# Reading an Interface Edit by Edit: A Minibinder on the DjlA N-Terminal Domain

The target was the N-terminal domain-containing protein of the co-chaperone DjlA from Alphaproteobacteria; the chain shown may be one domain of it. The binder was a 93-residue minibinder.

Target sequence: MIGEAANELTDAAGRAVGKYKRHKFRKKVEDSPLQAVDDPAAAAVIMMYAAAQDAGPVTAQVEEAIRREVATTMGIREPTEVMVFAKWVAGHVADANSVSMRYAKLWAQKLNLQERRDFHGMVQRVMEESGTYGESQTYLLARLAERLALTSEDRWPA

Starting binder sequence: SNENVLLLIVSALGELPLEDIPIVARKLFKYLGIDDDDAKDIIDELEETEDSEEVVAVFEEFEDVFEEAMEGHSPYGIMHFLFRQIAEAEDDN

Modelled complex:
Amino acid sequence: MIGEAANELTDAAGRAVGKYKRHKFRKKVEDSPLQAVDDPAAAAVIMMYAAAQDAGPVTAQVEEAIRREVATTMGIREPTEVMVFAKWVAGHVADANSVSMRYAKLWAQKLNLQERRDFHGMVQRVMEESGTYGESQTYLLARLAERLALTSEDRWPA
Amino acid sequence: SNENVLLLIVSALGELPLEDIPIVARKLFKYLGIDDDDAKDIIDELEETEDSEEVVAVFEEFEDVFEEAMEGHSPYGIMHFLFRQIAEAEDDN
């Protein structure tokens, strides 16, 4: 009787600990697409997709513009893998501003000035290709420049 | 990091119907080169799951196996392969 009661309490405690561990890991999984990205290049491609999505549908033409930026401006030899990944992550974001806020520290810590200039220019060109370019897009680019610590002299030359 | 990649794998697999997860995971394990004995153990547990929370728990239980297996692979290559397998599973339905 006493041994049976002790076994029941031990079993209940084990079940409680297991349930707690699964809850914490599950919460990390539910947040993981954005939180798991720690590569500034992948974050930049996510930003390009998010900016394009804010402006309208991501058409084949827009995706080709993103591919050009990844392949040429970023110098990534095999763009397809990072683009497929970034598009998937961008499908889980609310808007491009939230992506910019999420990764601002990562970019500021890992990118030098020229890389930040190049990145800002990439986002601008992708948004221009997307077709719907209004005051919200202008604001987004200004906020991105601030988050990248770019001055007006650091942006695109005339 | 490998822990971040594992979270991404589990997130992507969680978009599948529960019955499809072991099918796609088996292909992923072959791609990663996971030992056949470990792969069998993981698949056996995945086939016994009844919800997404249990699936997450299986991947957490075997975290060390995945972290070791992923060391030789590009994170983006892993995710690209996984997305192709997910797309193939959806087309077969």

The site lay mostly on target helices. One stretch held K21, R22, F25, R26, K28, V29, E30 and D31, followed by S32, P33, A36, V37, D38 and D39, with A42 a little further on. A second stretch ran from T80 through E81, V82, V84, F85 and W88 to H92. Greasy and aromatic side chains therefore sat among lysines and arginines on one side and acidic residues on others. Every structure and every outcome below was computed by a prediction model; none was measured in a laboratory.

Each round applied one or more replacements to the baseline, the best design so far. The starting design had no reliably predicted placement on the target, so its contacts could not be read.

1. Round 1 combined E53→M on binder helix 4 with Y76→E on binder helix 5. The first exchanged an acid for a flexible, nonpolar side chain; the second exchanged an aromatic ring for a negative charge. What E53 and Y76 touched beforehand was unknown, for want of a dependable pose. Predicted binding was weaker, and the baseline stayed as it was. The new design had no trustworthy pose either, so the contacts could not explain the result or divide it between the two replacements.

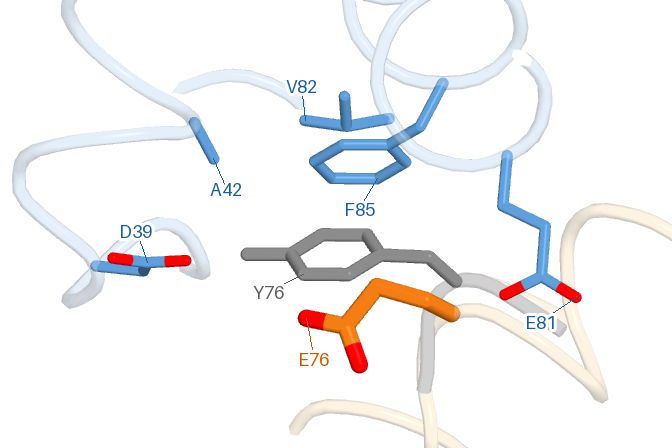
Close-up of Y76→E, with the old side chain in gray, the new one in orange and target residues D39, A42, E81, V82 and F85 in blue. Only one of the repeated predictions is pictured each time, with dashes for its possible hydrogen bonds; only those that persist from model to model count as bonds in the text.

2. Round 2 made three replacements: S1→Y in the loop at the start of the binder, L8→F on helix 1 and Y76→I on helix 5. Two of them added an aromatic ring, while the third removed one and left a branched aliphatic chain. The old contacts were still unreadable. The variant was less likely to bind, by the model, and was set aside. It too lacked a settled pose, so no single replacement could be blamed.

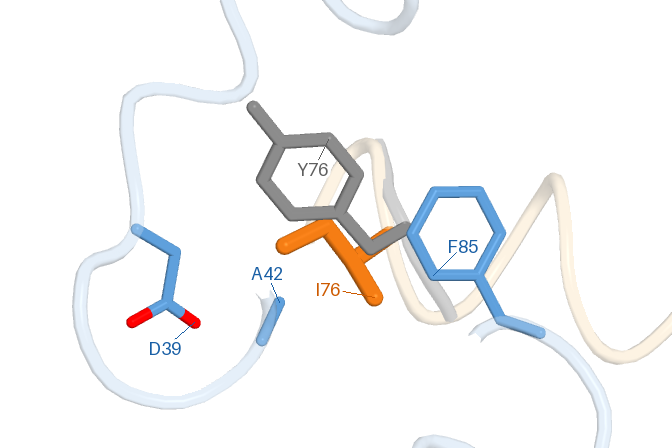
Close-up of Y76→I, with the old binder laid onto the new pose and target residues D39, A42 and F85 drawn.

3. Round 3 changed one residue, G77→N on helix 5. Glycine has no side chain, so asparagine added both bulk and a polar amide. No contact of G77 could be assigned in the baseline. The replacement was expected to reduce affinity, and G77 was kept. With neither design confidently placed, the contacts gave no reason.

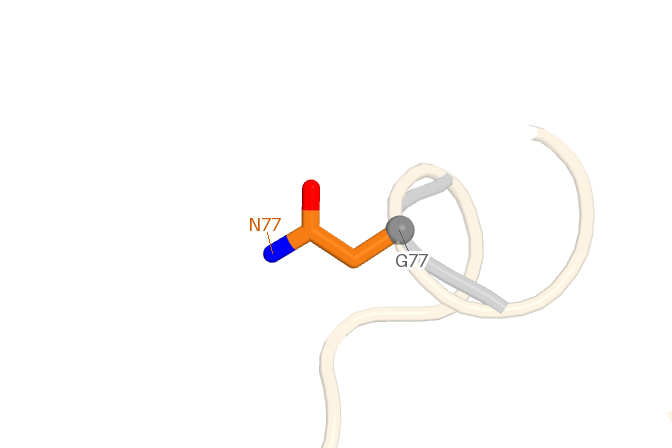
Close-up of G77→N, with the old binder laid onto the new pose and no target residue close enough to be drawn.

4. Round 4 was E60→L on helix 4, trading a negative charge for a nonpolar side chain. The contacts of E60 were, once more, unknown. Predicted binding was stronger, and L60 entered the baseline. The complex now had a confident pose, in which L60 lay against R22 and F25 of the target. Nonpolar contact with the ring of F25 probably suited leucine, though without an earlier pose the two states could not be compared directly.

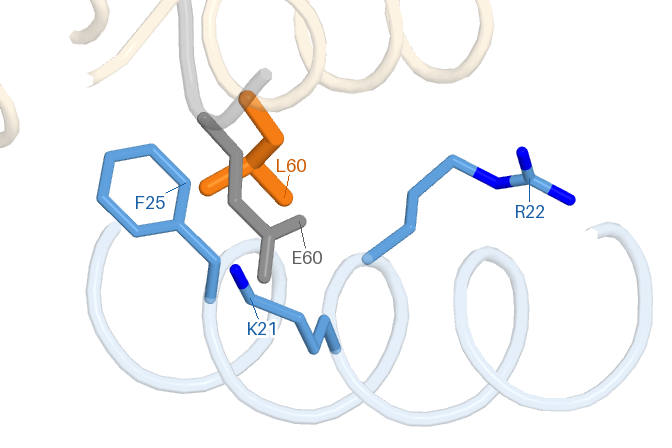
Close-up of E60→L, with target residues K21, R22 and F25 drawn.

5. Round 5 returned to helix 5 with G77→L. In the baseline, the backbone of G77 made a hydrogen bond to target E81, and the replacement put a bulky aliphatic side chain at that point. The variant was less likely to bind, by the model, so glycine remained. The confident pose was gone, and the hydrogen bond could no longer be counted on. Leucine's added size may have been hard to fit here.

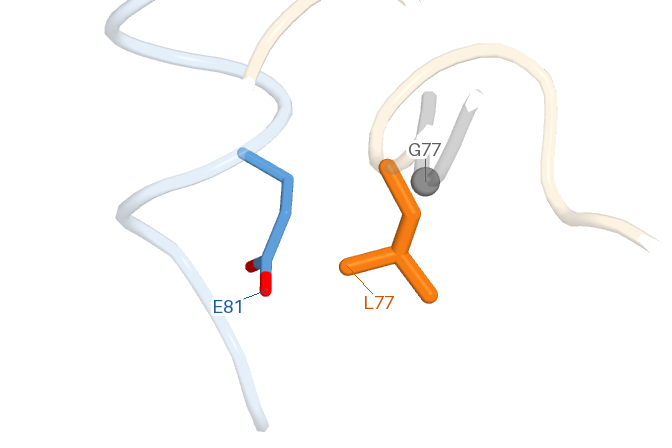
Close-up of G77→L, with target residue E81 drawn.

6. Round 6 paired L8→F with S11→Y, both on helix 1. L8 had touched P33, A36, F85 and W88, while the small S11 met only W88. Together the replacements were expected to enhance affinity by a wide margin, and both were carried forward. F8 kept its predecessor's contacts and added V37. Y11 reached V29, D31, S32, P33 and W88, and its side chain hydrogen-bonded to the backbone of D31. A backbone hydrogen bond from S1 to D38 was lost. The larger aromatic surface was a likely source of the gain, but the two changes were not separated.

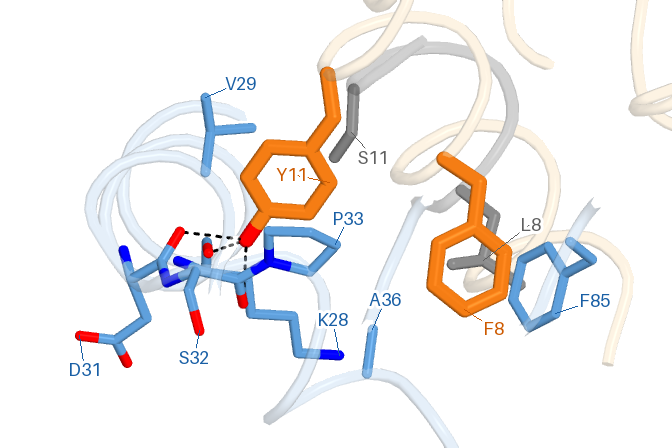
Close-up of L8→F and S11→Y, with target residues K28, V29, D31, S32, P33, A36 and F85 drawn.

7. Round 7 tried L7→W and A12→E on helix 1 together with L60→M on helix 4. L7 had rested against F25, K28 and V29, A12 against W88, and L60 against R22 and F25. Predicted binding was far weaker, and all three replacements were dropped. No dependable pose survived, so the new contacts were unknown. The bulk of tryptophan or the charge brought close to W88 might have been at fault, but the round could not tell them apart.

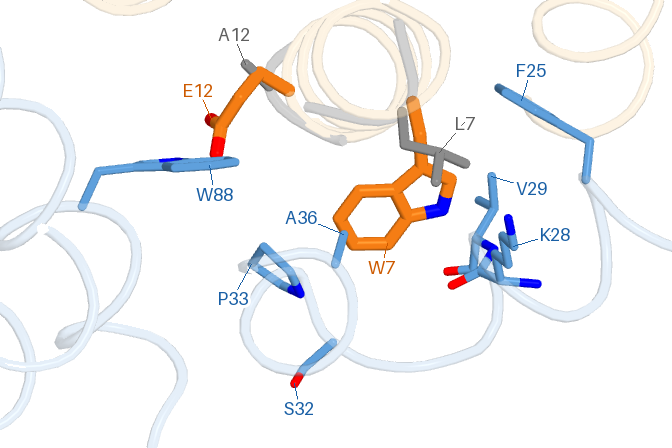
Close-up of L7→W and A12→E, with the variant laid onto the earlier design's pose and target residues F25, K28, V29, S32, P33, A36 and W88 drawn.

8. Round 8 made a smaller change at the same helix 1 position, L7→V. The baseline leucine still touched F25, K28 and V29. By the model, the variant was more likely to bind, and V7 joined the baseline. Valine held all three contacts and added A36, while N4 of the binder gained a hydrogen bond to K28. A compact nonpolar side chain seemed to fit this spot well.

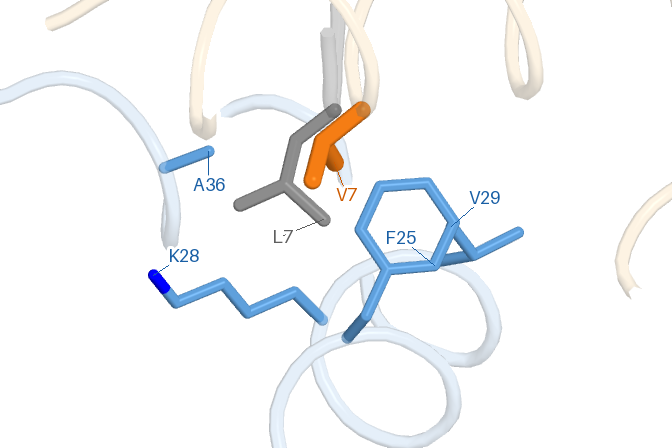
Close-up of L7→V, with target residues F25, K28, V29 and A36 drawn.

9. Round 9 tested V56→I on helix 4, lengthening a nonpolar side chain by one carbon. V56 had touched only F25. Predicted affinity was essentially unchanged, and the baseline kept valine. I56 did reach R26 and V29 as well as F25, yet this extra contact brought no clear predicted benefit by itself.

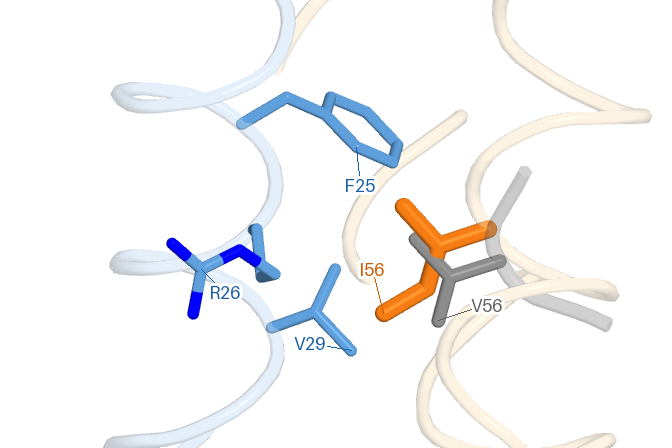
Close-up of V56→I, with target residues F25, R26 and V29 drawn.

10. Round 10 combined L6→M on helix 1, E63→L on helix 4 and Y76→H on helix 5. L6 had lain against F25, and E63 had formed a salt bridge with K21. Y76 had hydrogen-bonded to D39 while covering A42, E81, V82 and F85. The set was expected to reduce affinity severely, and none of it was kept. M6 still met F25, and L63 touched K21, R22 and F25, but H76 retained only a marginal contact with D39. The backbone hydrogen bond from G77 to E81 also disappeared. Losing the broad contact of Y76 was a plausible cause, though the replacements were never tested apart.

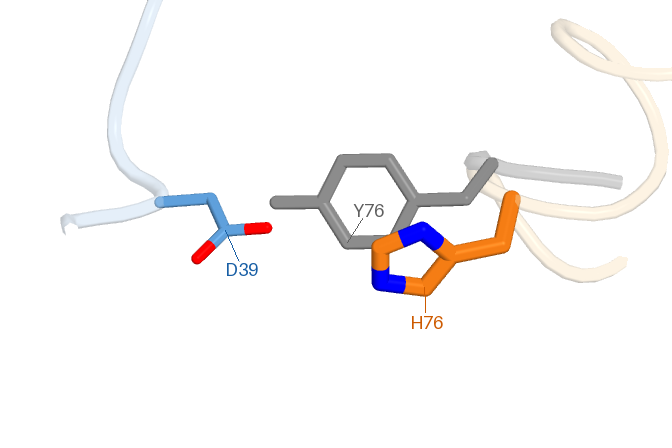
Close-up of Y76→H, with the old binder laid onto the new pose and target residue D39 drawn.

11. Round 11 brought back V56→I, now with A57→D on helix 4 and F83→L on helix 5. V56 touched F25, A57 had no steady contact with the target, and F83 lay against V84 and W88. Predicted binding was stronger, and all three replacements were carried forward. I56 again met F25, R26 and V29, D57 formed a salt bridge with R26, and L83 kept both of its predecessor's contacts. The new pairing of opposite charges was a reasonable explanation. Since V56→I alone had changed little, the gain probably needed A57→D, F83→L or the combination.

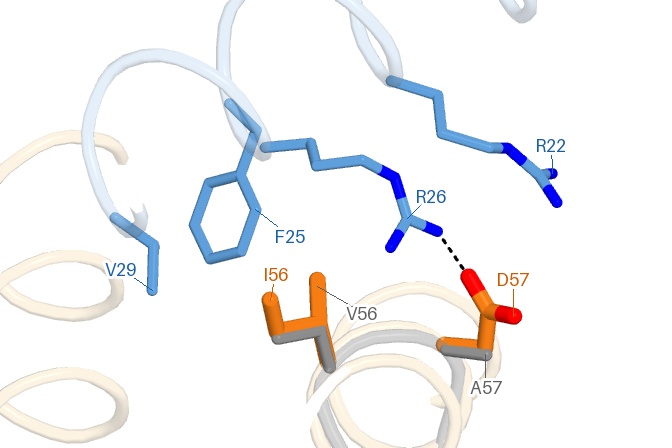
Close-up of V56→I and A57→D, with target residues R22, F25, R26 and V29 drawn.

12. Round 12 placed three replacements on helix 1: E3→F, L6→Q and Y11→D. E3 had only grazed F25 and K28, L6 had rested on F25, and Y11 had covered V29, S32, P33, W88 and H92. The outcome was a much weaker predicted interaction, and the baseline stood. The pose was no longer reliable. Two of the changes put polar or charged groups where nonpolar contact had been, which may have cost the helix its hold, but the round did not isolate either.

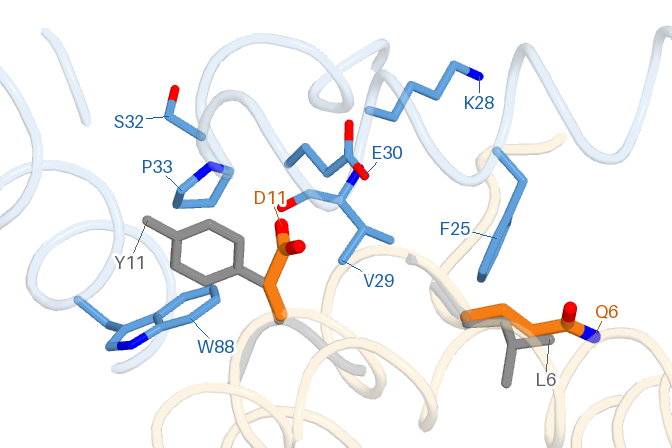
Close-up of Y11→D and L6→Q, with the variant laid onto the earlier design's pose and target residues F25, K28, V29, E30, S32, P33 and W88 drawn.

13. Round 13 was a single replacement on helix 5, M79→D. M79 had been in contact with F85 and W88, two aromatic residues of the target. By the model, the variant was far less likely to bind, and M79 stayed. D79 still touched F85 but not W88, while F8 on helix 1 lost P33, A36 and V37. A charged side chain was probably a poor match for this aromatic surface.

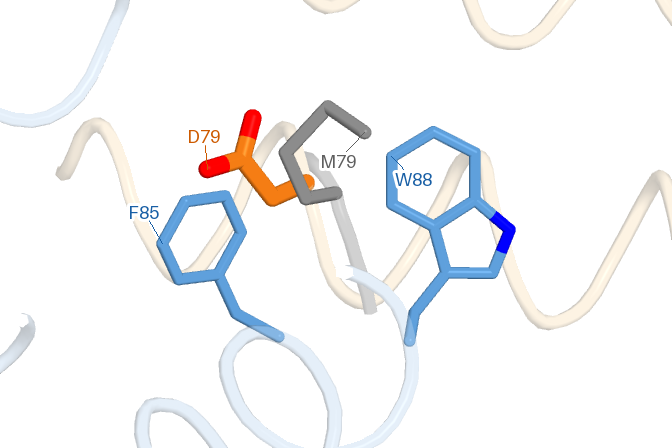
Close-up of M79→D, with target residues F85 and W88 drawn.

14. Round 14 joined E53→D and L60→E on helix 4 with F81→K on helix 5. E53 sat near E30, a like charge, L60 lay against R22 and F25, and F81 had no steady target contact. The trio was expected to reduce affinity, so it was not adopted. D53 made only slight contact with R26, and K81 found no steady partner. E60 kept R22 and F25 and even gained a salt bridge with R22, but E63 lost its own with K21. The new charge pair evidently did not make up for the set's other effects, whose separate shares were unknown.

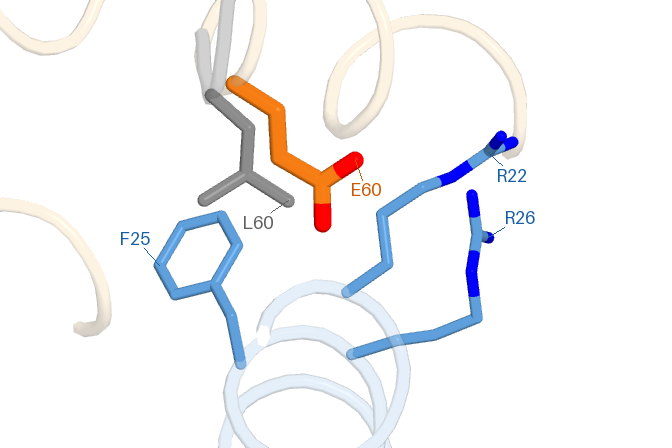
Close-up of L60→E, with target residues R22, F25 and R26 drawn.

15. Round 15 combined N4→D and F8→L on helix 1 with S74→N in a loop. The side chain of N4 had hydrogen-bonded to K28, D38 and the backbone of A36. F8 had covered P33, A36, V37, F85 and W88, and S74 had little more than brushed E81. Predicted binding was weaker, and the baseline did not change. D4 formed a salt bridge with K28 but now sat near the like charge of D38. L8 lost V37, whereas N74 gained a hydrogen bond to E81. Repulsion at D38 and the smaller side chain at position 8 may both have counted.

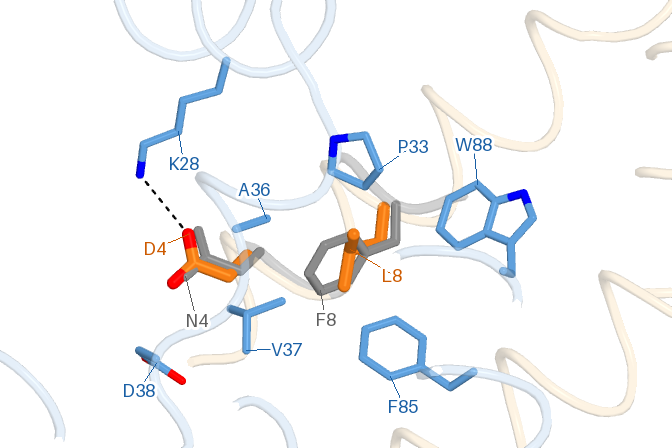
Close-up of F8→L and N4→D, with target residues K28, P33, A36, V37, D38, F85 and W88 drawn.

16. Round 16 made F8→H and Y11→F on helix 1 and E63→Y on helix 4. F8 touched P33, A36, V37, F85 and W88; Y11 touched V29, S32, P33, W88 and H92; E63 held its salt bridge with K21. The combination was expected to enhance affinity, and all three replacements entered the baseline. H8 kept every contact of F8, and its side chain added a hydrogen bond to the backbone of P33. F11 kept all but V29, and Y63 lay against K21 in place of the salt bridge. Aromatic contact was largely preserved while H8 gained a polar one, a plausible reason that remained untested residue by residue.

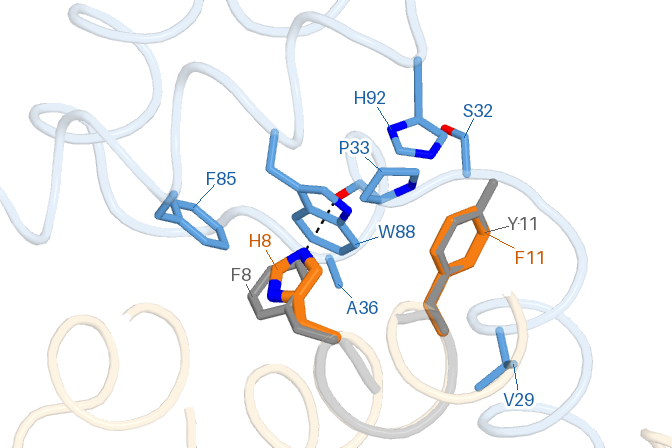
Close-up of F8→H and Y11→F, with target residues V29, S32, P33, A36, F85, W88 and H92 drawn.

The design from round 16 was the best overall, with far stronger predicted binding than the starting design and a confident predicted interface. It carried L7→V, L8→H, S11→F, V56→I, A57→D, E60→L, E63→Y and F83→L relative to the start.

Final binder sequence: SNENVLVHIVFALGELPLEDIPIVARKLFKYLGIDDDDAKDIIDELEETEDSEEVIDVFLEFYDVFEEAMEGHSPYGIMHFLLRQIAEAEDDN

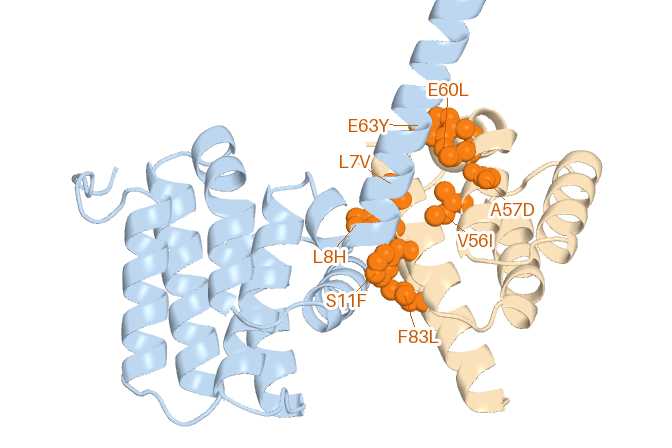
The whole final complex, with the target in pale blue, the binder in pale orange and the side chains that differ from the start as orange spheres.

What this target wants from a binder, as far as the predictions go, is a mostly nonpolar helix 1 supported by helices 4 and 5. At position 7 they favored compact valine over leucine, and a set containing tryptophan fared badly. Positions 8 and 11 appeared to suit aromatic rings against P33 and W88: histidine at 8 and phenylalanine at 11 were in the final design, though always tested in company. L6 deserved caution, since methionine and glutamine there both appeared in sets that did much worse. N4 was best left as asparagine, which served both K28 and D38.

On helix 4, the predictions favored leucine at 60, beside F25, over glutamate. Aspartate at 57 offered a charge partner for R26, and isoleucine at 56 was at least tolerated. Position 63 was less settled, because tyrosine arrived with other changes and leucine appeared in a losing set.

On helix 5, the clearest advice was to keep G77 and M79, as every single replacement tried there was predicted to hurt. Y76 also looked worth keeping: glutamate, isoleucine and histidine all appeared in losing sets, never alone. In general, the predictions warned against placing charge on the F85 and W88 surface, adding bulk at G77, or assuming that a new salt bridge would repay lost nonpolar contact.